An arginine in a loop of the target, a peptide deformylase from the Parcubacteria group, stood out at this site: residues from both chains of the starting antibody Fv surrounded it. Every structure and every statement about binding below came from computational prediction, and none from measurement.

Target sequence: MTIITYPNPILRQKTSDIDVSKFGKSSLRELGKDMIKTMYKARGVGLAAPQIGENIRLAVIAKETSDRYPGEDLNLKQNIILINPYIIAHSVETDTLEEGCLSLPGVLVDVERSVWIKVRADDFRNRPYDFQARGFFARVVQHEVDHLDGVLIIDKKVL

Starting design: VH: EVQLQQSGPELVKPGASVKISCKASGYNFTFHTVNWVKQSHGKSLEWIGDIWPPADDTSYNQKFKARATLTVDKSSSTAYMELRSLTSEDSAVYYCVKSKNAGNPGGALDVWGTGTTVTVSS VL: DIVMTQSPASLAVSLGQRATISCRASKSDNYNGNNNVHWYQQKPGQPPKLLIYLASKLDSGVPVRFSGSGSGTDFTLNIHPVEEEDVATYYCQHTEDFISTFGSGTKLEIK

Computed backbone of the complex, before any changes:
């Protein structure tokens, strides 16, 4: 799939929630797998549906985002397809790291983000579930959820 | 501390192959490209290629594409470069180099390995 | 492929003065105003060290007397004021579509 770049207006729209039963479980799973393939081909660590021209609340994240740095405690076994993700809690503690974006080629900005988050998402049966993320995985989830809200890293740069 | 520790010096005959290792520590090896750079006798730098460990995705300088093979072993955080059909022109120092950022937009190379001297006897 | 033309090949500068090193790309990448040019310092007997990335961003721990500028096809590394420890060879690098190219290098000496 083609990755949409700034200043295309779809990157600024708030996404619509997905009803999995109306979208179709098979179709949604296939779209998520195609997004994962597109993400890896572009050497990316996450991808949100607006970046491929779809105004829906869907994101994908590479399993390797949980690969261990010293002090990290998560190890994901599979790439994640996030359906209707919302950040429902976050740490007061933050860190600042340099981020890029597949929709902003050649742009790197320092971005402050929470070091820990709690996320609510839906499974492929329309059932909500919660999970916690920290470290680099938390940073990537926050980045992709921003895309689903029409927020880009250029809005969040630390001066 | 981020480190790229390379294998030791190689003395080889023309027509042989060499395989250089680069063991990484202190960062998330999986999402940073490993780049390989040739430097002949303190002269200019020549980029050979890179590998992005997810999907084993490689890019090569066309000059080296027929003779170079880049691989990684993610479980040991080690990158390898094999260079085949060596000539005296391949006598150089070879560096492995880490990309600055995960995903490496922009292509900056922030941590350079210790270097491996390859000498091809004539 | 983009060719990076670096000039001058060598430069002698008095302590405390300004050194200016240029790098020109053979074509401008019109995709997104690409500034994927980086600058490296290599002291004798050492690996290269990143100084400047994306034309103008200072890498961590690099003194502010180093600065970079430019866009499109023309890029510049400035050193002001030049100190004795700056004796080195300086390289530019460009990346496009996962392919990297280095300039030929500029040797800086103190008069």
């Amino acid at each position: 799939m083609t990755i949409i770049t700034y200043p295309n207006p779809i990157l600024r729209q708030k996404t619509s929630d997905i009803d999995v039963s109306k979208f179709g479980k098979s179709s949604l799973r296939e779209l998520g797998k195609d997004m994962i393939k597109t993400m890896y081909k572009a050497r990316g660590v996450g991808l949100a549906a607006p970046q491929i021209g779809e105004n829906i609340r869907l994101a994908v994240i590479a399993k390797e985002t949980s690969d261990r740095y010293p002090g990290e405690d998560l190890n994901l076994k599979q790439n994640i397809i996030l359906i209707n993700p919302y950040i429902i809690a976050h740490s007061v503690e933050t860190d600042t790291l340099e981020e890029g974006c597949l929709s902003l080629p050649g742009v790197l900005v320092d971005v402050e983000r929470s070091v820990w988050i709690k996320v609510r998402a839906d499974d492929f049966r329309n059932r909500p579930y919660d999970f916690q993320a920290r470290g680099f995985f938390a940073r990537v989830v926050q980045h992709e959820v921003d895309h689903l809200d029409g927020v880009l890293i250029i809005d969040k740069k630390v001066l | 501390e981020v480190q790229l520790q390379q294998s030791g010096p190689e003395l080889v005959k023309p027509g042989a192959s060499v395989k250089i290792s680069c063991k990484a520590s202190g960062y998330n090896f999986t999402f940073h490209t490993v780049n390989w750079v040739k430097q002949s006798h303190g002269k200019s730098l020549e980029w050979i290629g890179d590998i992005w460990p997810p999907a084993d995705d490689t890019s090569y300088n066309q000059k080296f594409k027929a003779r170079a093979t880049l691989t990684v072993d993610k479980s040991s955080s080690t990158a390898y470069m094999e260079l085949r059909s060596l000539t005296s022109e391949d006598s150089a120092v070879y560096y492995c180099v880490k990309s600055k950022n995960a995903g490496n937009p922009g292509g900056a190379l922030d941590v350079w390995g210790t270097g491996t001297t390859v000498t091809v006897s004539s | 492929d983009i060719v990076m033309t670096q000039s001058p090949a060598s430069l002698a500068v008095s302590l405390g003065q300004r050194a200016t090193i240029s790098c020109r790309a053979s074509k401008s990448d019109n995709y997104n105003g690409n500034n994927n040019v980086h600058w490296y310092q290599q002291k004798p007997g050492q690996p290269p060290k990143l100084l400047i990335y994306l034309a103008s961003k200072l890498d961590s721990g690099v003194p502010v007397r180093f600065s970079g500028s430019g866009s499109g096809t023309d890029f510049t590394l400035n050193i002001h004021p030049v100190e004795e420890e700056d004796v080195a060879t300086y390289y530019c690098q460009h990346t496009e579509d996962f392919i990297s190219t280095f300039g030929s290098g500029t040797k800086l000496e103190i008069k």

Numbering runs sequentially along each chain. The prefixes H: and L: mark the binder's heavy and light chains, and unprefixed residues belong to the target.

The arginine, Arg43, formed salt bridges with H:Asp50 and H:Asp57 and a hydrogen bond with H:Ser59, while H:Trp52 and L:Phe98 lay against it. CDR-H1 covered the helical residues Glu64, Thr65 and Phe136. H:Asn101 and the light chain met Glu98, in a strand, and Leu108, in a loop. Each variant was made from, and compared with, the working design, meaning the best one up to that point.

The first variant combined H:W52L, H:S59D, L:L54F and L:F98D and was likely a far poorer binder than the starting design. It could not be placed reliably on the target, so its contacts were unknown. Originally, H:Trp52 had rested against Tyr40, Arg43 and Gly44, H:Ser59 had bonded to Arg43, L:Leu54 had touched Leu108, and L:Phe98 had covered Ala42 and Arg43. Removing two aromatic rings around Arg43 may have been costly, but no single mutation could be blamed.

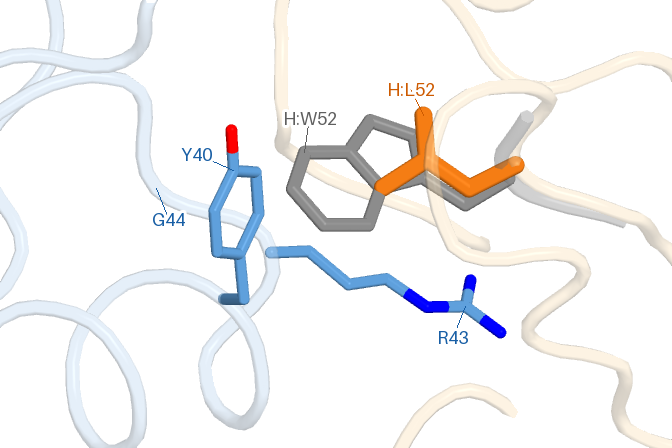
H:W52L near Tyr40, Arg43 and Gly44, with the variant laid onto the earlier pose, the old side chain gray, the new one orange and target residues blue. Only one of the repeated predictions is pictured each time, with dashes for its possible hydrogen bonds; the description keeps to bonds found in a majority of the models.

When H:N101T was made in CDR-H3, predicted affinity slipped. Threonine, like asparagine, hydrogen-bonded to Glu98 and leaned against Leu108, so the contacts did not explain the decline. Its shorter, branched side chain may have reached the same partners with less favorable geometry.

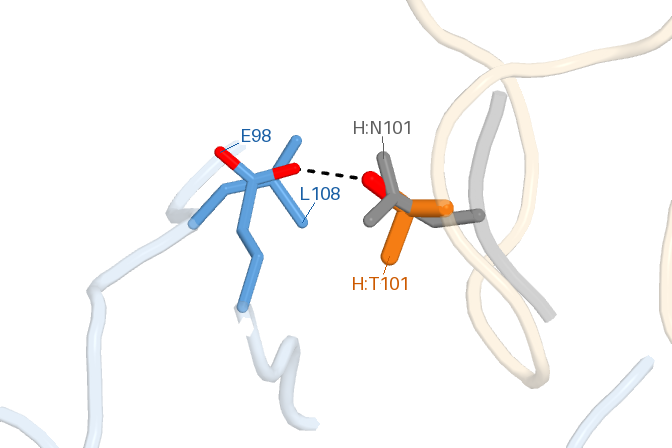
H:N101T beside Glu98 and Leu108.

H:S59T, in CDR-H2, was predicted to be neutral for binding. Both residues offered a hydroxyl to Arg43, and the hydrogen bond persisted. There appeared to be room for the extra methyl group but nothing to gain from it.

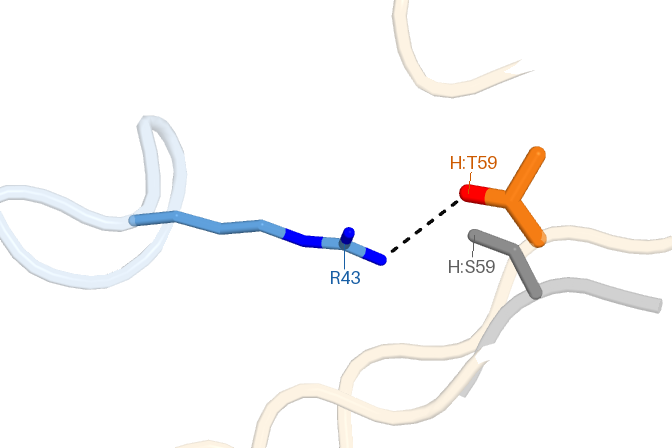
H:S59T beside Arg43.

With H:D50N, also in CDR-H2, the binder was expected to bind about as tightly. The salt bridge to Arg43 became a hydrogen bond from the neutral amide. A polar acceptor seemed sufficient here, perhaps because H:Asp57 still supplied a negative charge nearby.

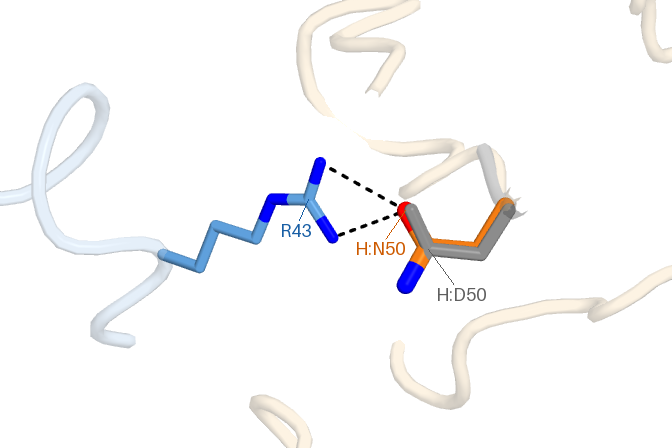
H:D50N beside Arg43.

H:N28S, in CDR-H1, gave what was likely a better binder. Asparagine had only grazed Asp67 and Tyr69, whereas serine settled against Arg68. The smaller side chain may have let CDR-H1 sit closer to this stretch of the target. The variant became the working design.

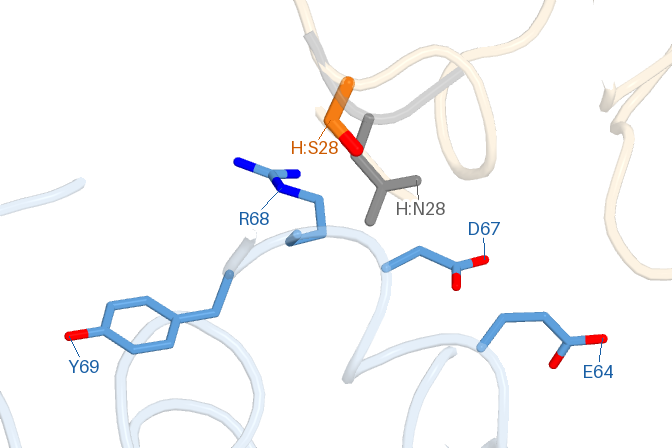
H:N28S near Glu64, Asp67, Arg68 and Tyr69.

When H:N104P was introduced in CDR-H3, computed affinity was preserved. Asparagine had lain against Arg43, and proline met Leu102 instead. One contact apparently substituted for the other, and with no net gain the mutation was not kept.

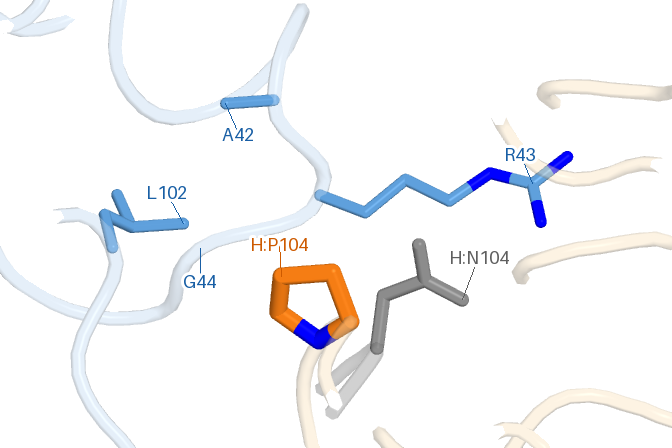
H:N104P near Ala42, Arg43, Gly44 and Leu102.

H:T33L, in CDR-H1, was predicted to be strongly detrimental. Threonine had scarcely reached Arg43, while leucine pressed against it. H:Ala102 gained contact with Phe136, and L:Asn36 bonded to the Gly106 backbone. However, H:Asn101 and L:Tyr53 both lost their hydrogen bonds to Glu98, and L:Tyr53 left Leu108. Added bulk beside Arg43 probably shifted the binder, at the expense of contacts elsewhere in the site.

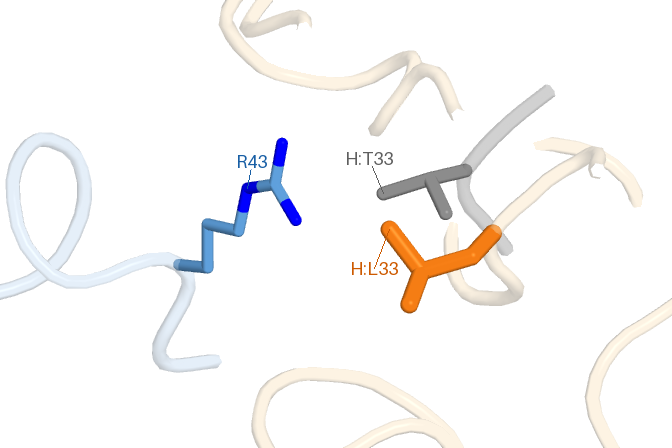
H:T33L beside Arg43.

With H:F31L, in the same loop, the binder was expected to bind more tightly. In the working design, phenylalanine had spread across Val45, Ala62, Glu64, Thr65, Arg68 and Phe136, whereas leucine touched just Glu64 and Phe136. H:Pro54 now reached Glu64 and H:Ala102 reached Phe136, although L:Leu54 lost Gly106. A smaller hydrophobic side chain may have allowed its neighbors to close in. This mutation joined H:N28S in the working design.

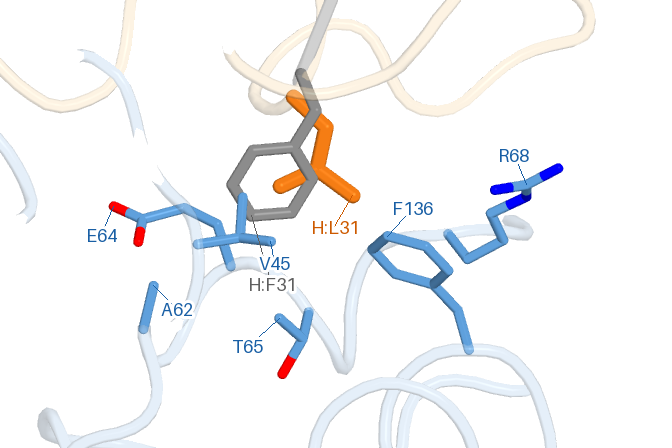
H:F31L among Val45, Ala62, Glu64, Thr65, Arg68 and Phe136.

H:P105V, in CDR-H3, left the binder likely on par with the working design. Valine retained proline's contact with Leu108 and added one with Gly100. Either small nonpolar residue seemed to suit the neighboring leucine, and the proline ring did not appear essential.

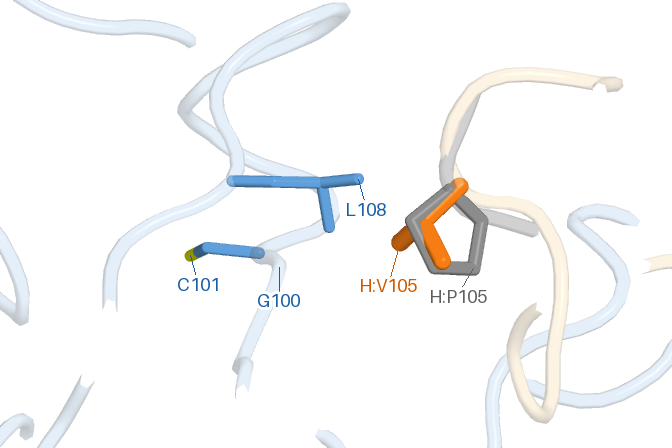
H:P105V near Gly100, Cys101 and Leu108.

When H:W52L was made alone, predicted affinity fell sharply. Tryptophan had spanned Tyr40, Arg43 and Gly44, but leucine reached only Arg43. H:Asn104 also lost its contact with Arg43 and its hydrogen bonds to the backbone of Ala42 and Arg43. A broad aromatic face, which can stack against an arginine as leucine cannot, probably held this region together. This mutation might have been enough to explain the first variant's result.

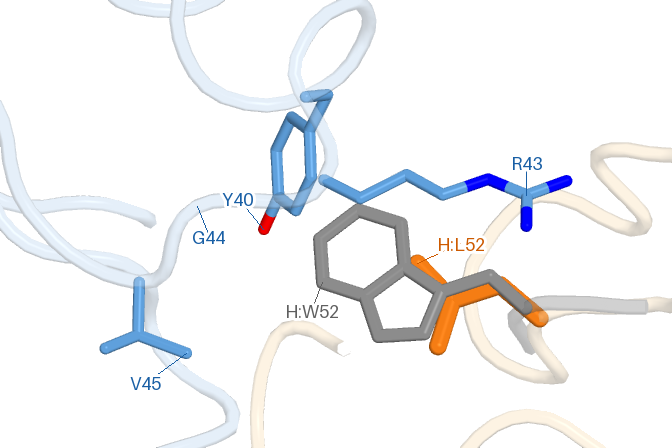
H:W52L near Tyr40, Arg43, Gly44 and Val45.

L:K57M, in CDR-L2, was predicted to have little effect on binding. Lysine had formed a salt bridge with Glu98 and a hydrogen bond to the Leu108 backbone, while methionine merely brushed both residues. Elsewhere, H:Ser28 left Arg68 and H:Asn104 lost its bond to Ala42. The contacts did not explain this tolerance, although exposed salt bridges often contribute little because water competes for both partners.

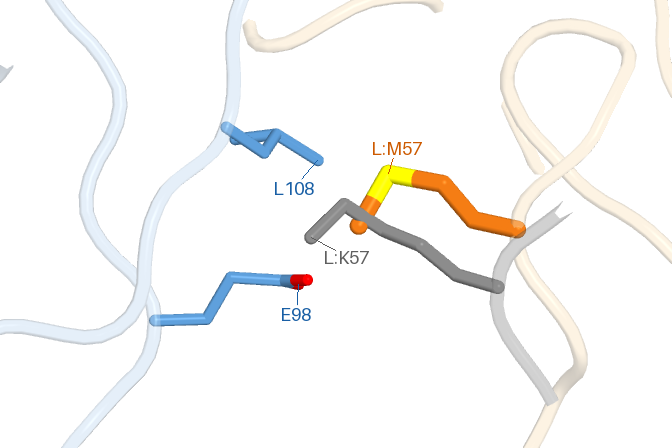
L:K57M beside Glu98 and Leu108.

With H:T30V, H:W52Y, L:N32G and L:N34K together, the binder was expected to bind about as tightly as before. H:Val30 touched Glu64 and Asp67 but lacked threonine's hydrogen bond to Asp67. H:Tyr52 gave up Tyr40, stayed against Arg43 and bonded to the Gly44 backbone. The two CDR-L1 asparagines had been marginal neighbors of Pro105 and Gly106, and their replacements made no lasting contact. H:Ser28 lost Arg68. The result was consistent with a preference for an aromatic ring at H:52, though the mutations could have offset one another.

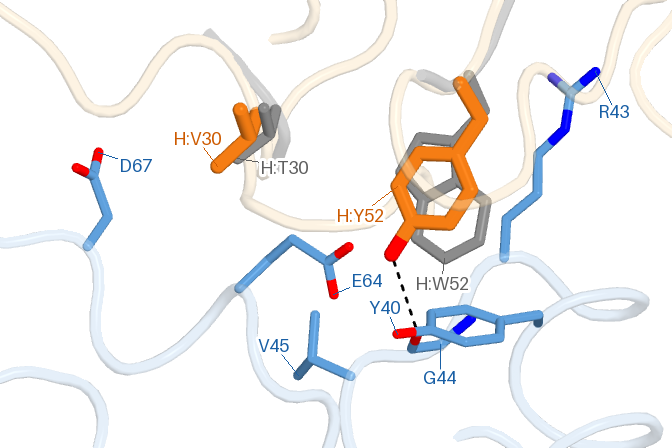
H:W52Y and H:T30V near Tyr40, Arg43, Gly44, Val45, Glu64 and Asp67.

The combination of H:Y27M, H:S28N, H:D50S and H:N104T was likely a poorer binder. H:Met27 met Tyr69, where tyrosine had only skimmed Arg68. H:Ser28 had bonded to the backbone of Asp67 and Arg68, but asparagine kept only the Asp67 bond. H:Ser50 replaced the Arg43 salt bridge with a hydrogen bond, and H:Thr104 exchanged the bonds to Ala42 and Arg43 for contact with Gly100. H:Thr30 lost its bond to Asp67, while L:Leu54 regained Gly106. Undoing the favorable H:N28S plausibly contributed, but its share could not be separated.

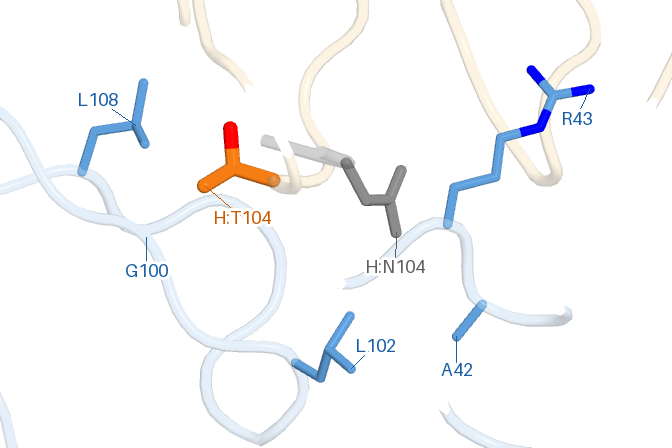
H:N104T near Ala42, Arg43, Gly100, Leu102 and Leu108.

When H:D57S was made in CDR-H2, modelled affinity held steady. The backbone at this position still bonded to Arg43, and a side-chain hydrogen bond replaced the salt bridge. H:Asn104 lost its contacts with Ala42 and Arg43. As with H:D50N, one charge around the arginine seemed dispensable while the other aspartate remained.

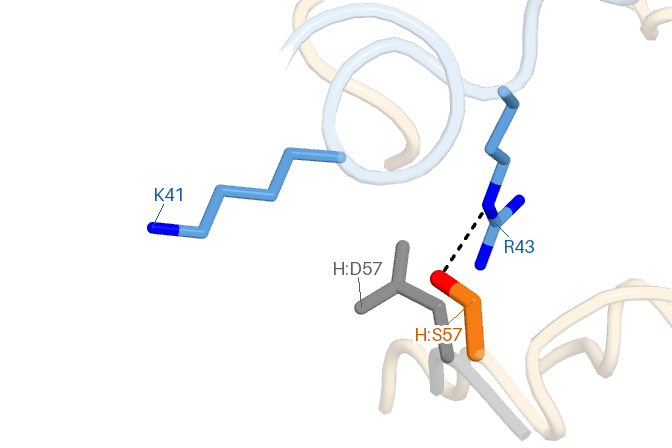
H:D57S near Lys41 and Arg43.

H:P54M, in CDR-H2, was predicted to be highly detrimental to binding. Methionine kept proline's contacts with Tyr40 and Glu64 and extended to Val45. Meanwhile, H:Ser28 lost Arg68, H:Trp52 lost Gly44 and H:Ala102 lost Phe136. The long side chain may have acted as a wedge, gaining a local contact while lifting other residues off the target.

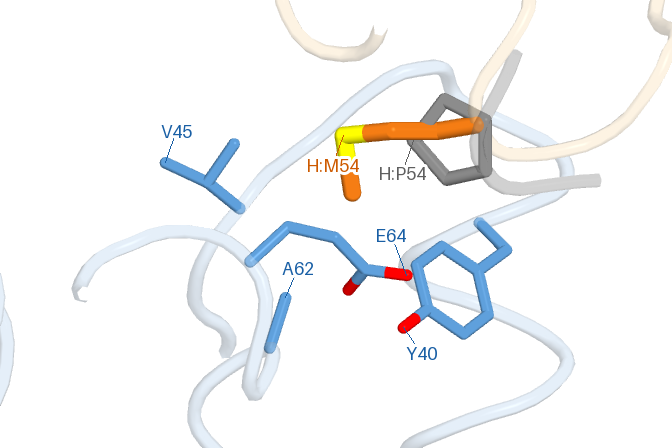
H:P54M among Tyr40, Val45, Ala62 and Glu64.

With H:T30V, H:P54A, H:D57S and L:N32K together, the binder was expected to bind more tightly. H:Val30 again lay against Glu64 and Asp67 without the hydrogen bond, and H:Ser57 again bonded to Arg43 in place of a salt bridge. L:Lys32 made no stable contact, where asparagine had grazed Pro105. H:Ala54 kept Glu64 but released Tyr40, which H:Ala55 took up. H:Trp52 gained Val45, and H:Ser28 lost Arg68. A smaller residue at H:54 may have let CDR-H2 settle closer, but that mutation was not tested alone. All four entered the working design.

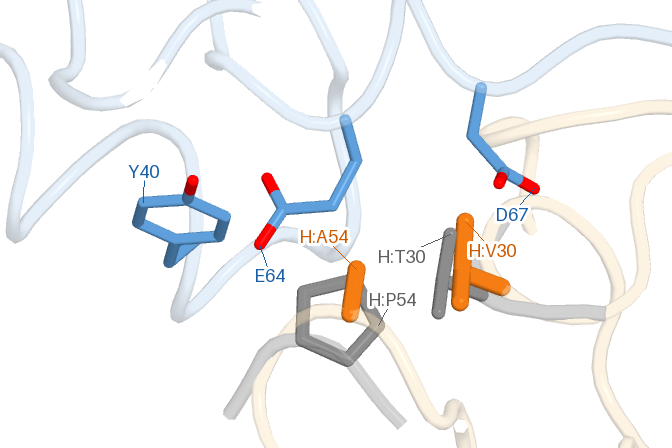
H:T30V and H:P54A near Tyr40, Glu64 and Asp67.

L:Y53R, in the framework, gave a binder likely comparable to the working design. Tyrosine had hydrogen-bonded to Glu98 and rested against both Glu98 and Leu108, whereas arginine formed only a salt bridge with Glu98. L:Lys57 lost its hold on Leu108, while H:Ser28, H:Ser57 and H:Asn104 gained contact with Asp67, Arg43 and Leu102, respectively. Gains and losses appeared to balance, and tyrosine was retained.

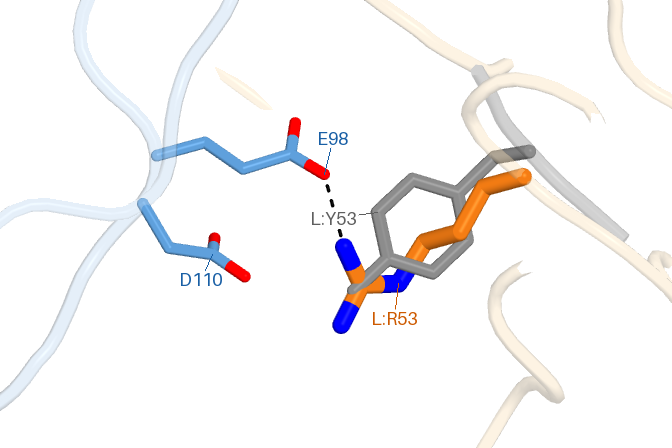
L:Y53R near Glu98 and Asp110, with the previous binder laid onto the new pose.

The best design overall therefore carried H:N28S, H:T30V, H:F31L, H:P54A, H:D57S and L:N32K. It was predicted to bind far better than the starting design, and its interface was modelled with confidence.

Final design: VH: EVQLQQSGPELVKPGASVKISCKASGYSFVLHTVNWVKQSHGKSLEWIGDIWPAADSTSYNQKFKARATLTVDKSSSTAYMELRSLTSEDSAVYYCVKSKNAGNPGGALDVWGTGTTVTVSS VL: DIVMTQSPASLAVSLGQRATISCRASKSDNYKGNNNVHWYQQKPGQPPKLLIYLASKLDSGVPVRFSGSGSGTDFTLNIHPVEEEDVATYYCQHTEDFISTFGSGTKLEIK

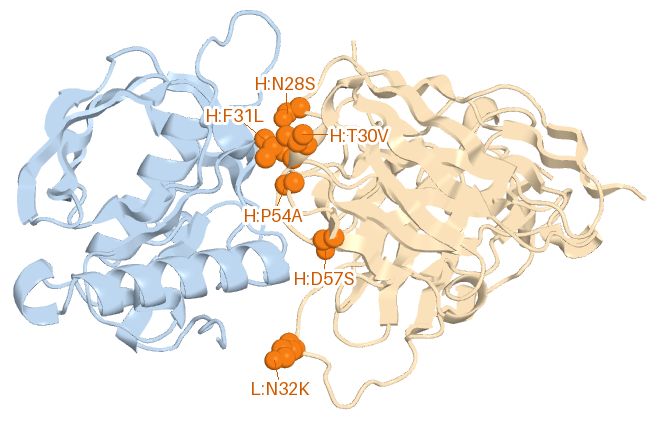
The whole final complex, with the target pale blue, the binder pale orange and side chains that differ from the start shown as orange spheres.

Taken together, the predictions favored an aromatic ring at H:52 against Arg43, with polar partners for the arginine at H:50, H:57 and H:59. Tryptophan at H:52 also covered Tyr40 and Val45, and tyrosine was tolerated in one combination. Either aspartate could be neutralized alone, but removing both was not tested. L:Phe98, which covered Ala42 and Arg43, was never changed on its own.

Along the surface formed by Glu64, Asp67 and Phe136, the predictions favored compact side chains: serine at H:28, hydrophobic leucine at H:31 and, on evidence from combined mutations only, valine at H:30 and alanine at H:54. At Glu98 and Leu108, they preferred asparagine to threonine at H:101 and accepted tyrosine or arginine at L:53, both able to donate a hydrogen bond to the glutamate. L:57 and H:105 tolerated the substitutions tried, as did H:104 when changed alone.

The changes most clearly disfavored were replacing the ring at H:52 with leucine and adding bulk at H:33 or H:54. In these models, a larger side chain that gained a contact for itself was a poor trade when other residues lost theirs.